The target was an asparagine synthetase domain-containing protein from Bacillota.

Target sequence: MSNKVAVLFTGGRDSSLVACLEALQGREVHLLTCNSGIGIGSELSQIRVDQLMDKFPNEIKGRTILPTYGLFRSIAIEHLEEDFRRFGINLVLLGDKLAIHAAATVYCLQNGITRIVDGCVGYQEDLAEQKEASIELLKDFERQYGIDYESPIYHYGSQDDVKYALLTLGLSSKSLEGVSIFGDAFSEPTNEQVTEYITGKLPICENHIEWMTNTASLVERTKYVSPKLTV

Starting binder sequence: SMQERLRRAKRRVEELFSGGDDPDPEALIEMMIELLRIFVRLYDDDGDDEDMRELYELMNDFYRRYRKSQRRAKRR

Here is the predicted structure of the unmutated complex.
Amino acid sequence: MSNKVAVLFTGGRDSSLVACLEALQGREVHLLTCNSGIGIGSELSQIRVDQLMDKFPNEIKGRTILPTYGLFRSIAIEHLEEDFRRFGINLVLLGDKLAIHAAATVYCLQNGITRIVDGCVGYQEDLAEQKEASIELLKDFERQYGIDYESPIYHYGSQDDVKYALLTLGLSSKSLEGVSIFGDAFSEPTNEQVTEYITGKLPICENHIEWMTNTASLVERTKYVSPKLTV
Amino acid sequence: SMQERLRRAKRRVEELFSGGDDPDPEALIEMMIELLRIFVRLYDDDGDDEDMRELYELMNDFYRRYRKSQRRAKRR
């Protein structure tokens, strides 16, 4: 239970390396791939899953696909025009990141996992979801649920460092990640923009998590059975 | 049709950036809005993969040009 980790997994170099690093520590690795419906070529990631399971058969048992279509639509798409006019920049992939965290949090609560990791790197900080401000806000968010969120390779100096690490582990250095239709490598948001976006959207994530783990519904069902419990 | 909408969008992107000067800021905003509307239509209708890939290329091309225009405006 305390030795479990959820890896936010895309099949790319960064998330693949993070999966390896967690497995090398002897952790039980849960690879989580979220499907918001915006990926192109997302099926390539299965090749990486197979490679990782071959290398770490005791630690990595497979990959779980979490449907995030509804979360992504609620967070990023419902107010897409309004958000673009307000911020002057496209933040849809930051909204996808929030959907991923909401779905992953539900998974972690249901499976007794208290550690989430991803492959965010500081040399890609021009991407909204990899900015330090975004990561720190999401660490605070996950802490509300008793979950430690970390980006273990954030301080790697370059993509070559990641490629070298993968090759040293005997894995292909190819990226087996699909691409997003938005190609958000061209988004250069400010810390203020990401903070305002995340802060405004987190209530949607919190409501989803509460709904999926609805204690009030469980209490209501227990009431109808409580005569048996009081005997 | 979606193919005709994408063709018109491509033409409009080229027209916005065909002049020697930076495009009208309001026209750039409306172009991005139209691209996002095309995305929402394809996303909600589970649109054809070829159309999605064509939109991907157009959005990335437009956004690259949009960012260059914004950086030049800031230097002034």

All structures and binding effects described here were computed, not measured.

Round 1 applied M32F/D46G to the starting binder. Met32, on its second helix, had rested against target Phe84, while Asp46, in a binder loop, had no lasting target contact. The pair was predicted to be advantageous, and the variant became the parent sequence. Phe32 kept target Phe84 and also reached Asn90 and Phe186. A ring bridging the target's phenylalanines was a plausible source of the gain, although the glycine may also have helped.

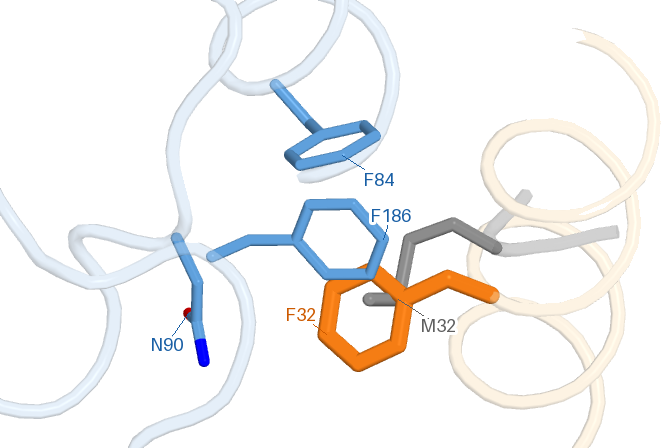
M32F, with the old side chain in gray, the new one in orange, and target Phe84, Asn90 and Phe186 in blue. Only one of the repeated predictions is pictured each time, with dashes for its possible hydrogen bonds; the text follows the consensus of the predictions, so the two can differ.

Round 2 tried Y43R on the second helix. Binder Tyr43 had hydrogen-bonded to the backbone of target Ser36 and Tyr69 and nestled against Gly37, Ile38, Phe72, Arg73 and Ile77. The change was predicted to be damaging and was dropped. Arg43 touched only target Tyr69. A flexible, positive side chain probably made a poor substitute for a ring in this largely nonpolar site beside target Arg73.

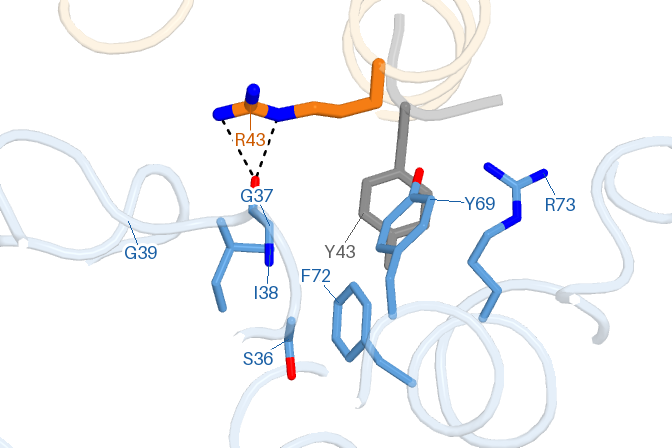
Y43R among target Ser36, Gly37, Ile38, Tyr69, Phe72 and Arg73.

In round 3, L28D/Y43E replaced the same tyrosine along with binder Leu28, which had no stable target contact. Predicted to be severely deleterious, the pair was discarded. The variant could not be placed reliably on the target, so its contacts were unknown. Losing the ring may have emptied its site, and aspartate may have destabilized the second helix, but these effects could not be separated.

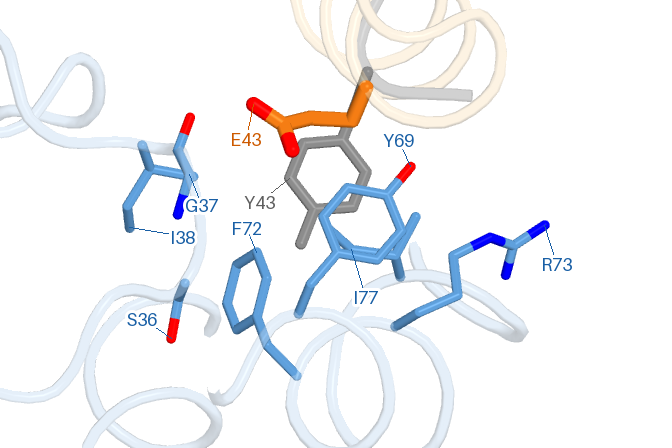
Y43E, overlaid on the parent's pose, with target Ser36, Ile38, Tyr69, Phe72, Arg73 and Ile77.

Round 4 combined L36R/Y56H. Leu36, on the binder's second helix, had lain against target Leu80 and Phe84; Tyr56, on the third, had covered target Ile40, Val179, Ser180 and Ile181. The combination was predicted to be highly damaging and was not kept. No dependable bound arrangement emerged. Forcing a charge into a hydrophobic patch was a likely cause, though the smaller, more polar histidine could have contributed.

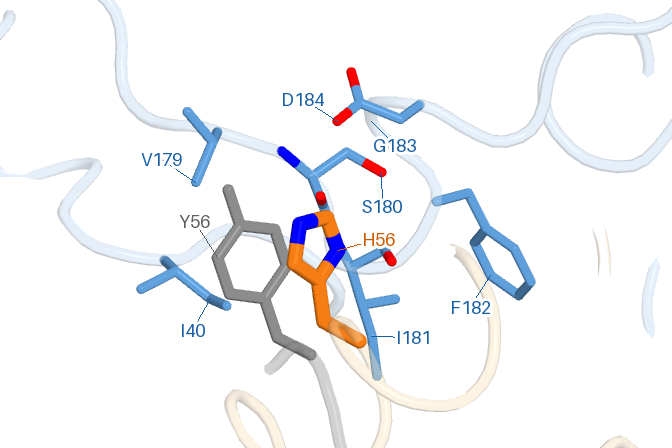
Y56H with target Ile40 and the stretch from Val179 to Asp184.

Round 5 made the single change Y66A, removing a third-helix ring that had leaned on target Phe186. It was predicted to be neutral, and the parent sequence stayed as it was. Ala66 only grazed target Phe186, suggesting that the ring's contact had added little.

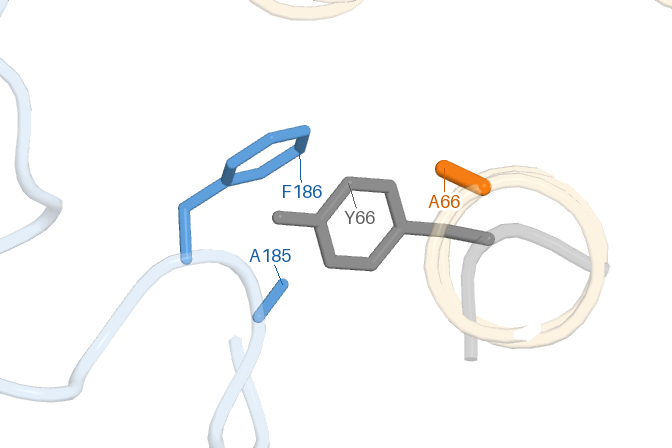
Y66A beside target Ala185 and Phe186.

Round 6 brought L36A/F39M to the second helix. Binder Leu36 had touched target Leu80 and Phe84, and binder Phe39 had sat among target Ile38, Ile77, Leu80, Ile181 and Phe182. These changes were predicted to be deleterious and were set aside. Ala36 retained only target Leu80, and Met39 only target Ile181 and Phe182. Both replacements were nonpolar, so the likely problem was incomplete filling of the hydrophobic surface.

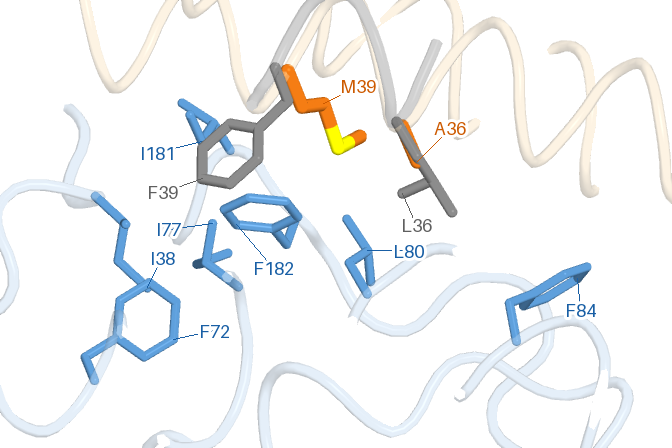
L36A/F39M with target Ile38, Ile77, Leu80, Phe84, Ile181 and Phe182.

In round 7, M59A/R67F altered the third helix, where Met59 had contacted target Phe182 and Arg67 had formed a salt bridge with target Asp184. The pair was predicted to be damaging, leaving the parent sequence in place. Ala59 merely brushed target Ile181, and Phe67 hardly reached target Ser187 and Glu188. Reduced packing, the loss of a positive charge facing an acidic loop, or both could have been responsible.

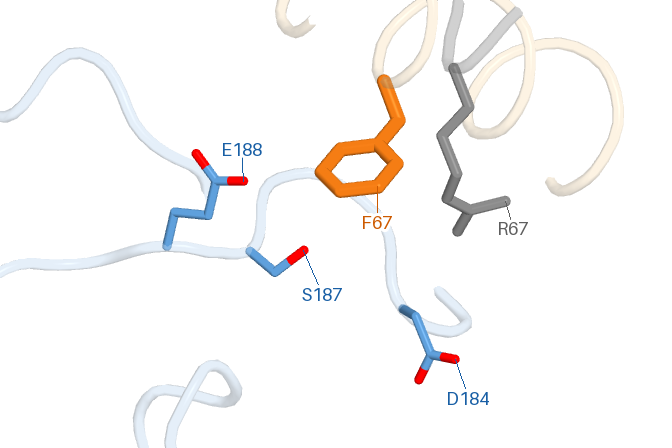
R67F near target Asp184, Ser187 and Glu188.

Round 8 tested L36I/F39L, again replacing the leucine on target Leu80 and Phe84 and the phenylalanine in the adjoining hydrophobic pocket. This was predicted to be deleterious and was not carried forward. Ile36 met target Ile77, Leu80 and Phe182 but left Phe84, while Leu39 held only target Ile181 and Phe182. Like methionine, leucine seemed unable to span the pocket as the ring had, though the altered branching at binder position 36 may have mattered too.

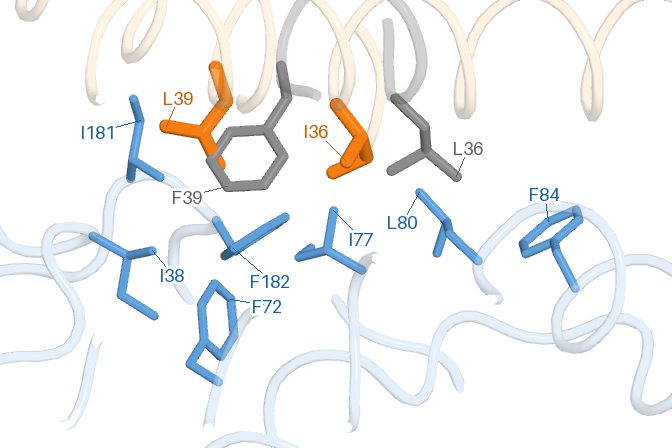
L36I/F39L among target Ile38, Ile77, Leu80, Phe84, Ile181 and Phe182.

Round 9 introduced I33Q where the second helix had pressed against target Glu81, Phe84 and Arg85. The change, predicted to be damaging, was rejected. Gln33 touched only target Phe84; binder Glu30 also lost its salt bridge to target Arg85, and binder Leu36 its contact with target Phe84. Isoleucine probably fitted the nonpolar stems of the charged target residues better than glutamine, steadying nearby contacts as well.

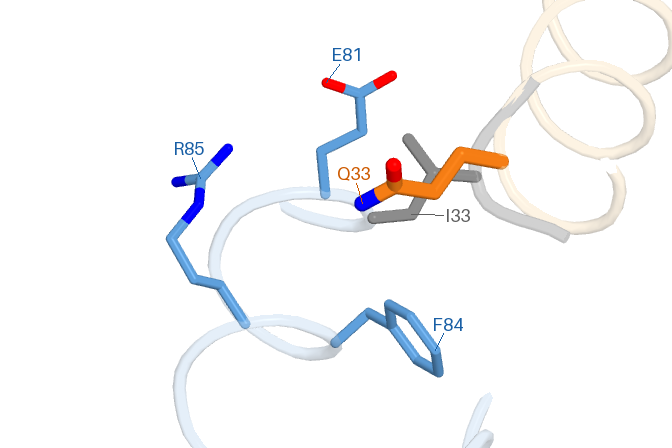
I33Q facing target Glu81, Phe84 and Arg85.

Round 10 made D49E in the third helix, where Asp49 had no persistent partner on the target. It was predicted to be beneficial and entered the parent sequence. Longer by a methylene group, Glu49 just reached target Ile40 and Gly41. Such faint contact did not clearly explain the gain.

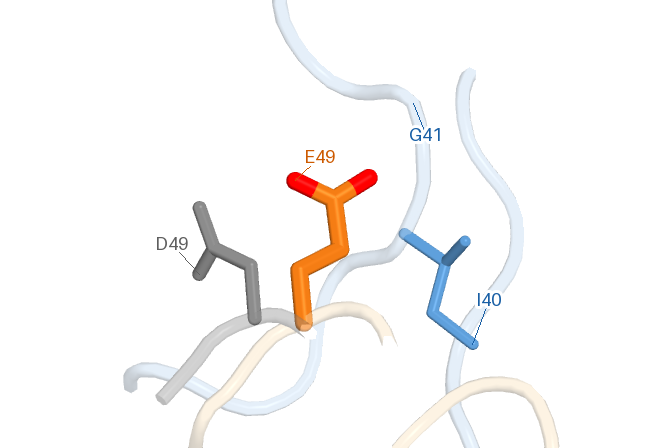
D49E beside target Ile40 and Gly41.

Round 11 paired L55N/Y56F on the same helix. Binder Leu55 had rested on target Ile181, and binder Tyr56 on target Ile40, Val179, Ser180 and Ile181. Together they were predicted to be deleterious, and neither change was retained. Phe56 preserved the tyrosine's contacts, whereas Asn55 no longer engaged the target. Losing nonpolar cover over target Ile181 therefore seemed the likelier cause.

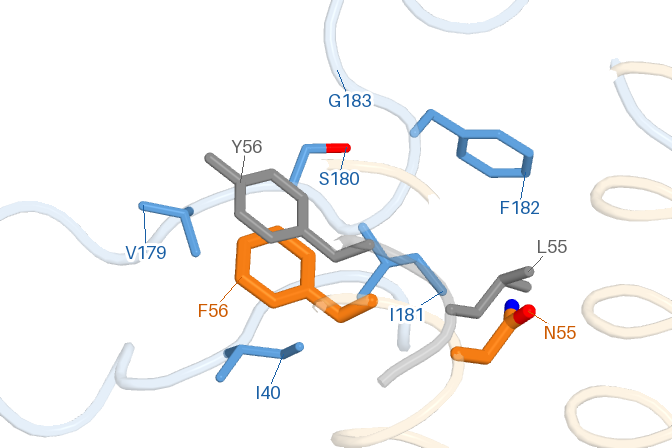
L55N/Y56F with target Ile40, Val179, Ser180 and Ile181.

In round 12, F32L/F39L exchanged two binder rings for leucines. Phe32 had contacted target Phe84, Asn90, Ala185 and Phe186, while Phe39 had occupied the pocket lined by target Ile38, Ile77, Leu80, Ile181 and Phe182. The exchange was predicted to be strongly damaging and was abandoned. Leu32 kept only target Phe84, and Leu39 only target Ile181 and Phe182. Each ring had linked a target helix to a target loop, a distance that leucine apparently could not cover.

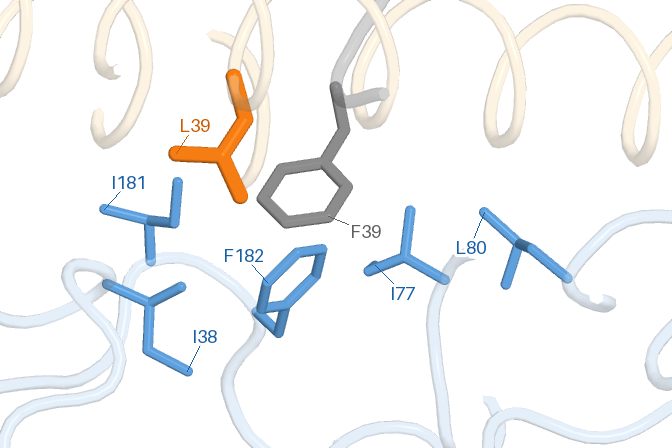
F39L among target Ile38, Ile77, Leu80, Ile181 and Phe182.

Round 13 applied M59F/Y63T to the third helix. Met59 had touched target Phe182, and Tyr63 had lain along target Asp184, Ala185 and Phe186. Predicted to be advantageous, the pair joined the parent sequence. Phe59 engaged both Ile181 and Phe182 of the target, while Thr63 kept only target Asp184. Binder Ile29 also gained target Phe186, and binder Phe62 and Tyr66 gained target Ala185. Shifting bulk along the helix may have let this target loop settle closer, but neither change was tested alone.

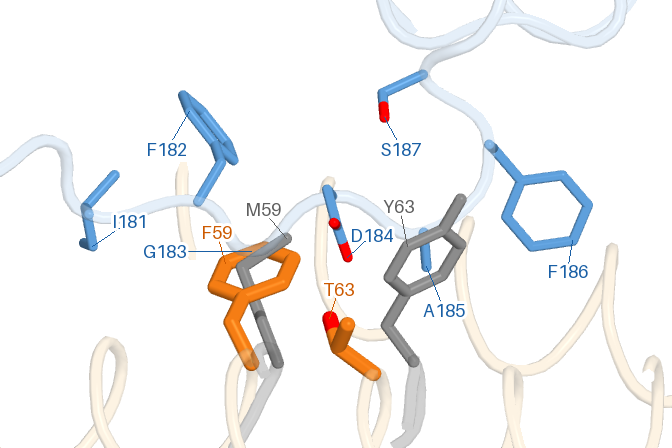
M59F/Y63T along the target stretch from Ile181 to Ser187.

Round 14 examined Y56F by itself, removing the hydroxyl from the ring that covered target Ile40, Val179, Ser180 and Ile181. It was predicted to be tolerated, without gain, and the parent sequence kept tyrosine. Phe56 made the same contacts, so the hydroxyl appeared dispensable. This also pointed to L55N as the liability in round 11, although the parent sequence had since changed.

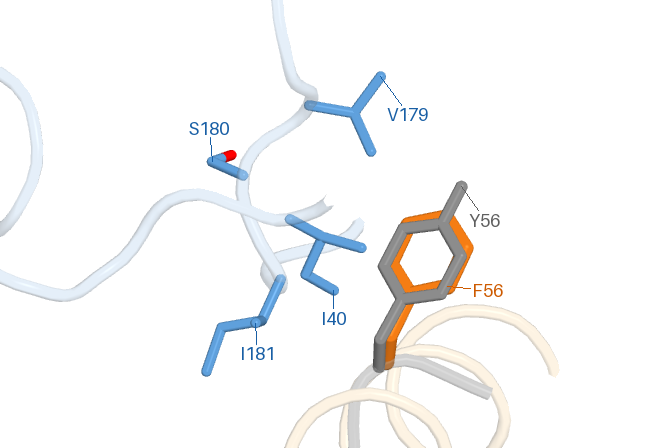
Y56F against target Ile40, Val179, Ser180 and Ile181.

Round 15 tried D44F/T63R. Asp44, on the binder's second helix, had formed a salt bridge with target Arg73, and binder Thr63 had touched target Asp184. The combination was predicted to be highly deleterious and was dropped. Phe44 lay against target Arg73 and Ile77, while Arg63 met target Gly183 without pairing with Asp184. Binder Val40, Tyr43 and Phe62 lost contact with target Ile77, Gly37 and Ala185, respectively. The missing salt bridge and crowding by larger side chains were both plausible causes.

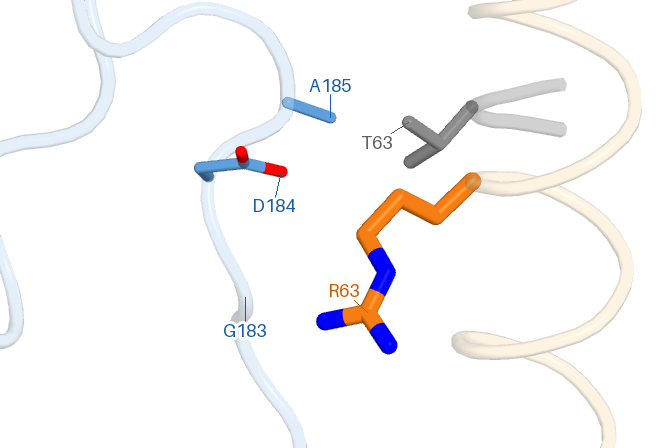
T63R near target Gly183, Asp184 and Ala185.

Round 16 combined Y43W/M52K. Binder Tyr43 had filled its site around target Ser36 and Tyr69, and Met52, on the third helix, had touched target Ile181. The pair was predicted to be neutral and was not adopted. Trp43 kept the hydrogen bond to the backbone of target Ser36 and packing with Tyr69, Phe72, Arg73 and Ile77, but gave up Gly37, Ile38 and hydrogen bonding to Tyr69. Lys52 touched target Ile40 and Ile181 and hydrogen-bonded to the backbone of target Gly37 and Gly39. Either both changes were harmless, or gains from one offset losses from the other.

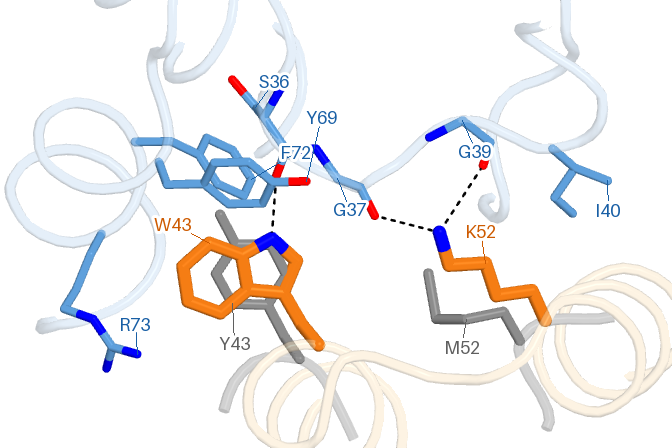
Y43W/M52K with target Ser36, Gly37, Gly39, Ile40, Tyr69, Phe72 and Arg73.

The best design was the parent sequence established in round 13, carrying M32F/D46G/D49E/M59F/Y63T. Together these changes were predicted to be strongly advantageous over the start, and the interface was modelled with confidence.

Final binder sequence: SMQERLRRAKRRVEELFSGGDDPDPEALIEMFIELLRIFVRLYDDGGDEEDMRELYELFNDFTRRYRKSQRRAKRR

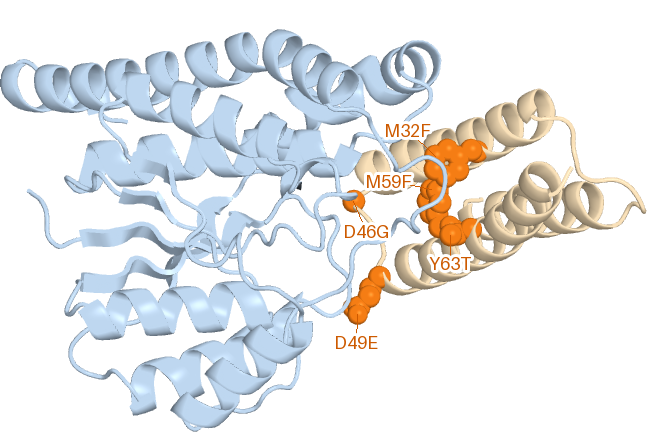
The whole final complex, with the target in pale blue, the binder in pale orange, and side chains differing from the start as orange spheres.

Overall, the predictions favored a hydrophobic face on the binder's second and third helices, with rings long enough to bridge separate parts of the target. On the second helix, that meant Phe32 between target Phe84 and Phe186, Phe39 between target Ile77 and Phe182, and a hydrogen-bonding aromatic at position 43, supported by nonpolar Ile33 and Leu36. On the third, it meant Leu55, tyrosine or phenylalanine at 56, and Phe59 gathered around target Ile181, the last in combination with a small Thr63. At the edges, the favored design had Glu49 and paired binder Glu30, Arg37, Asp44 and Arg67 with opposite target charges, while the ring of binder Tyr66 appeared optional when tested.

The predictions disfavored polar or charged replacements at binder positions 33, 36, 43 and 55, nonaromatic ones at 32 and 39, and the trading of salt bridges at 44 or 67 for hydrophobic bulk. Only the cautions at 33 and 43 rested on single changes; the others were inferred from pairs.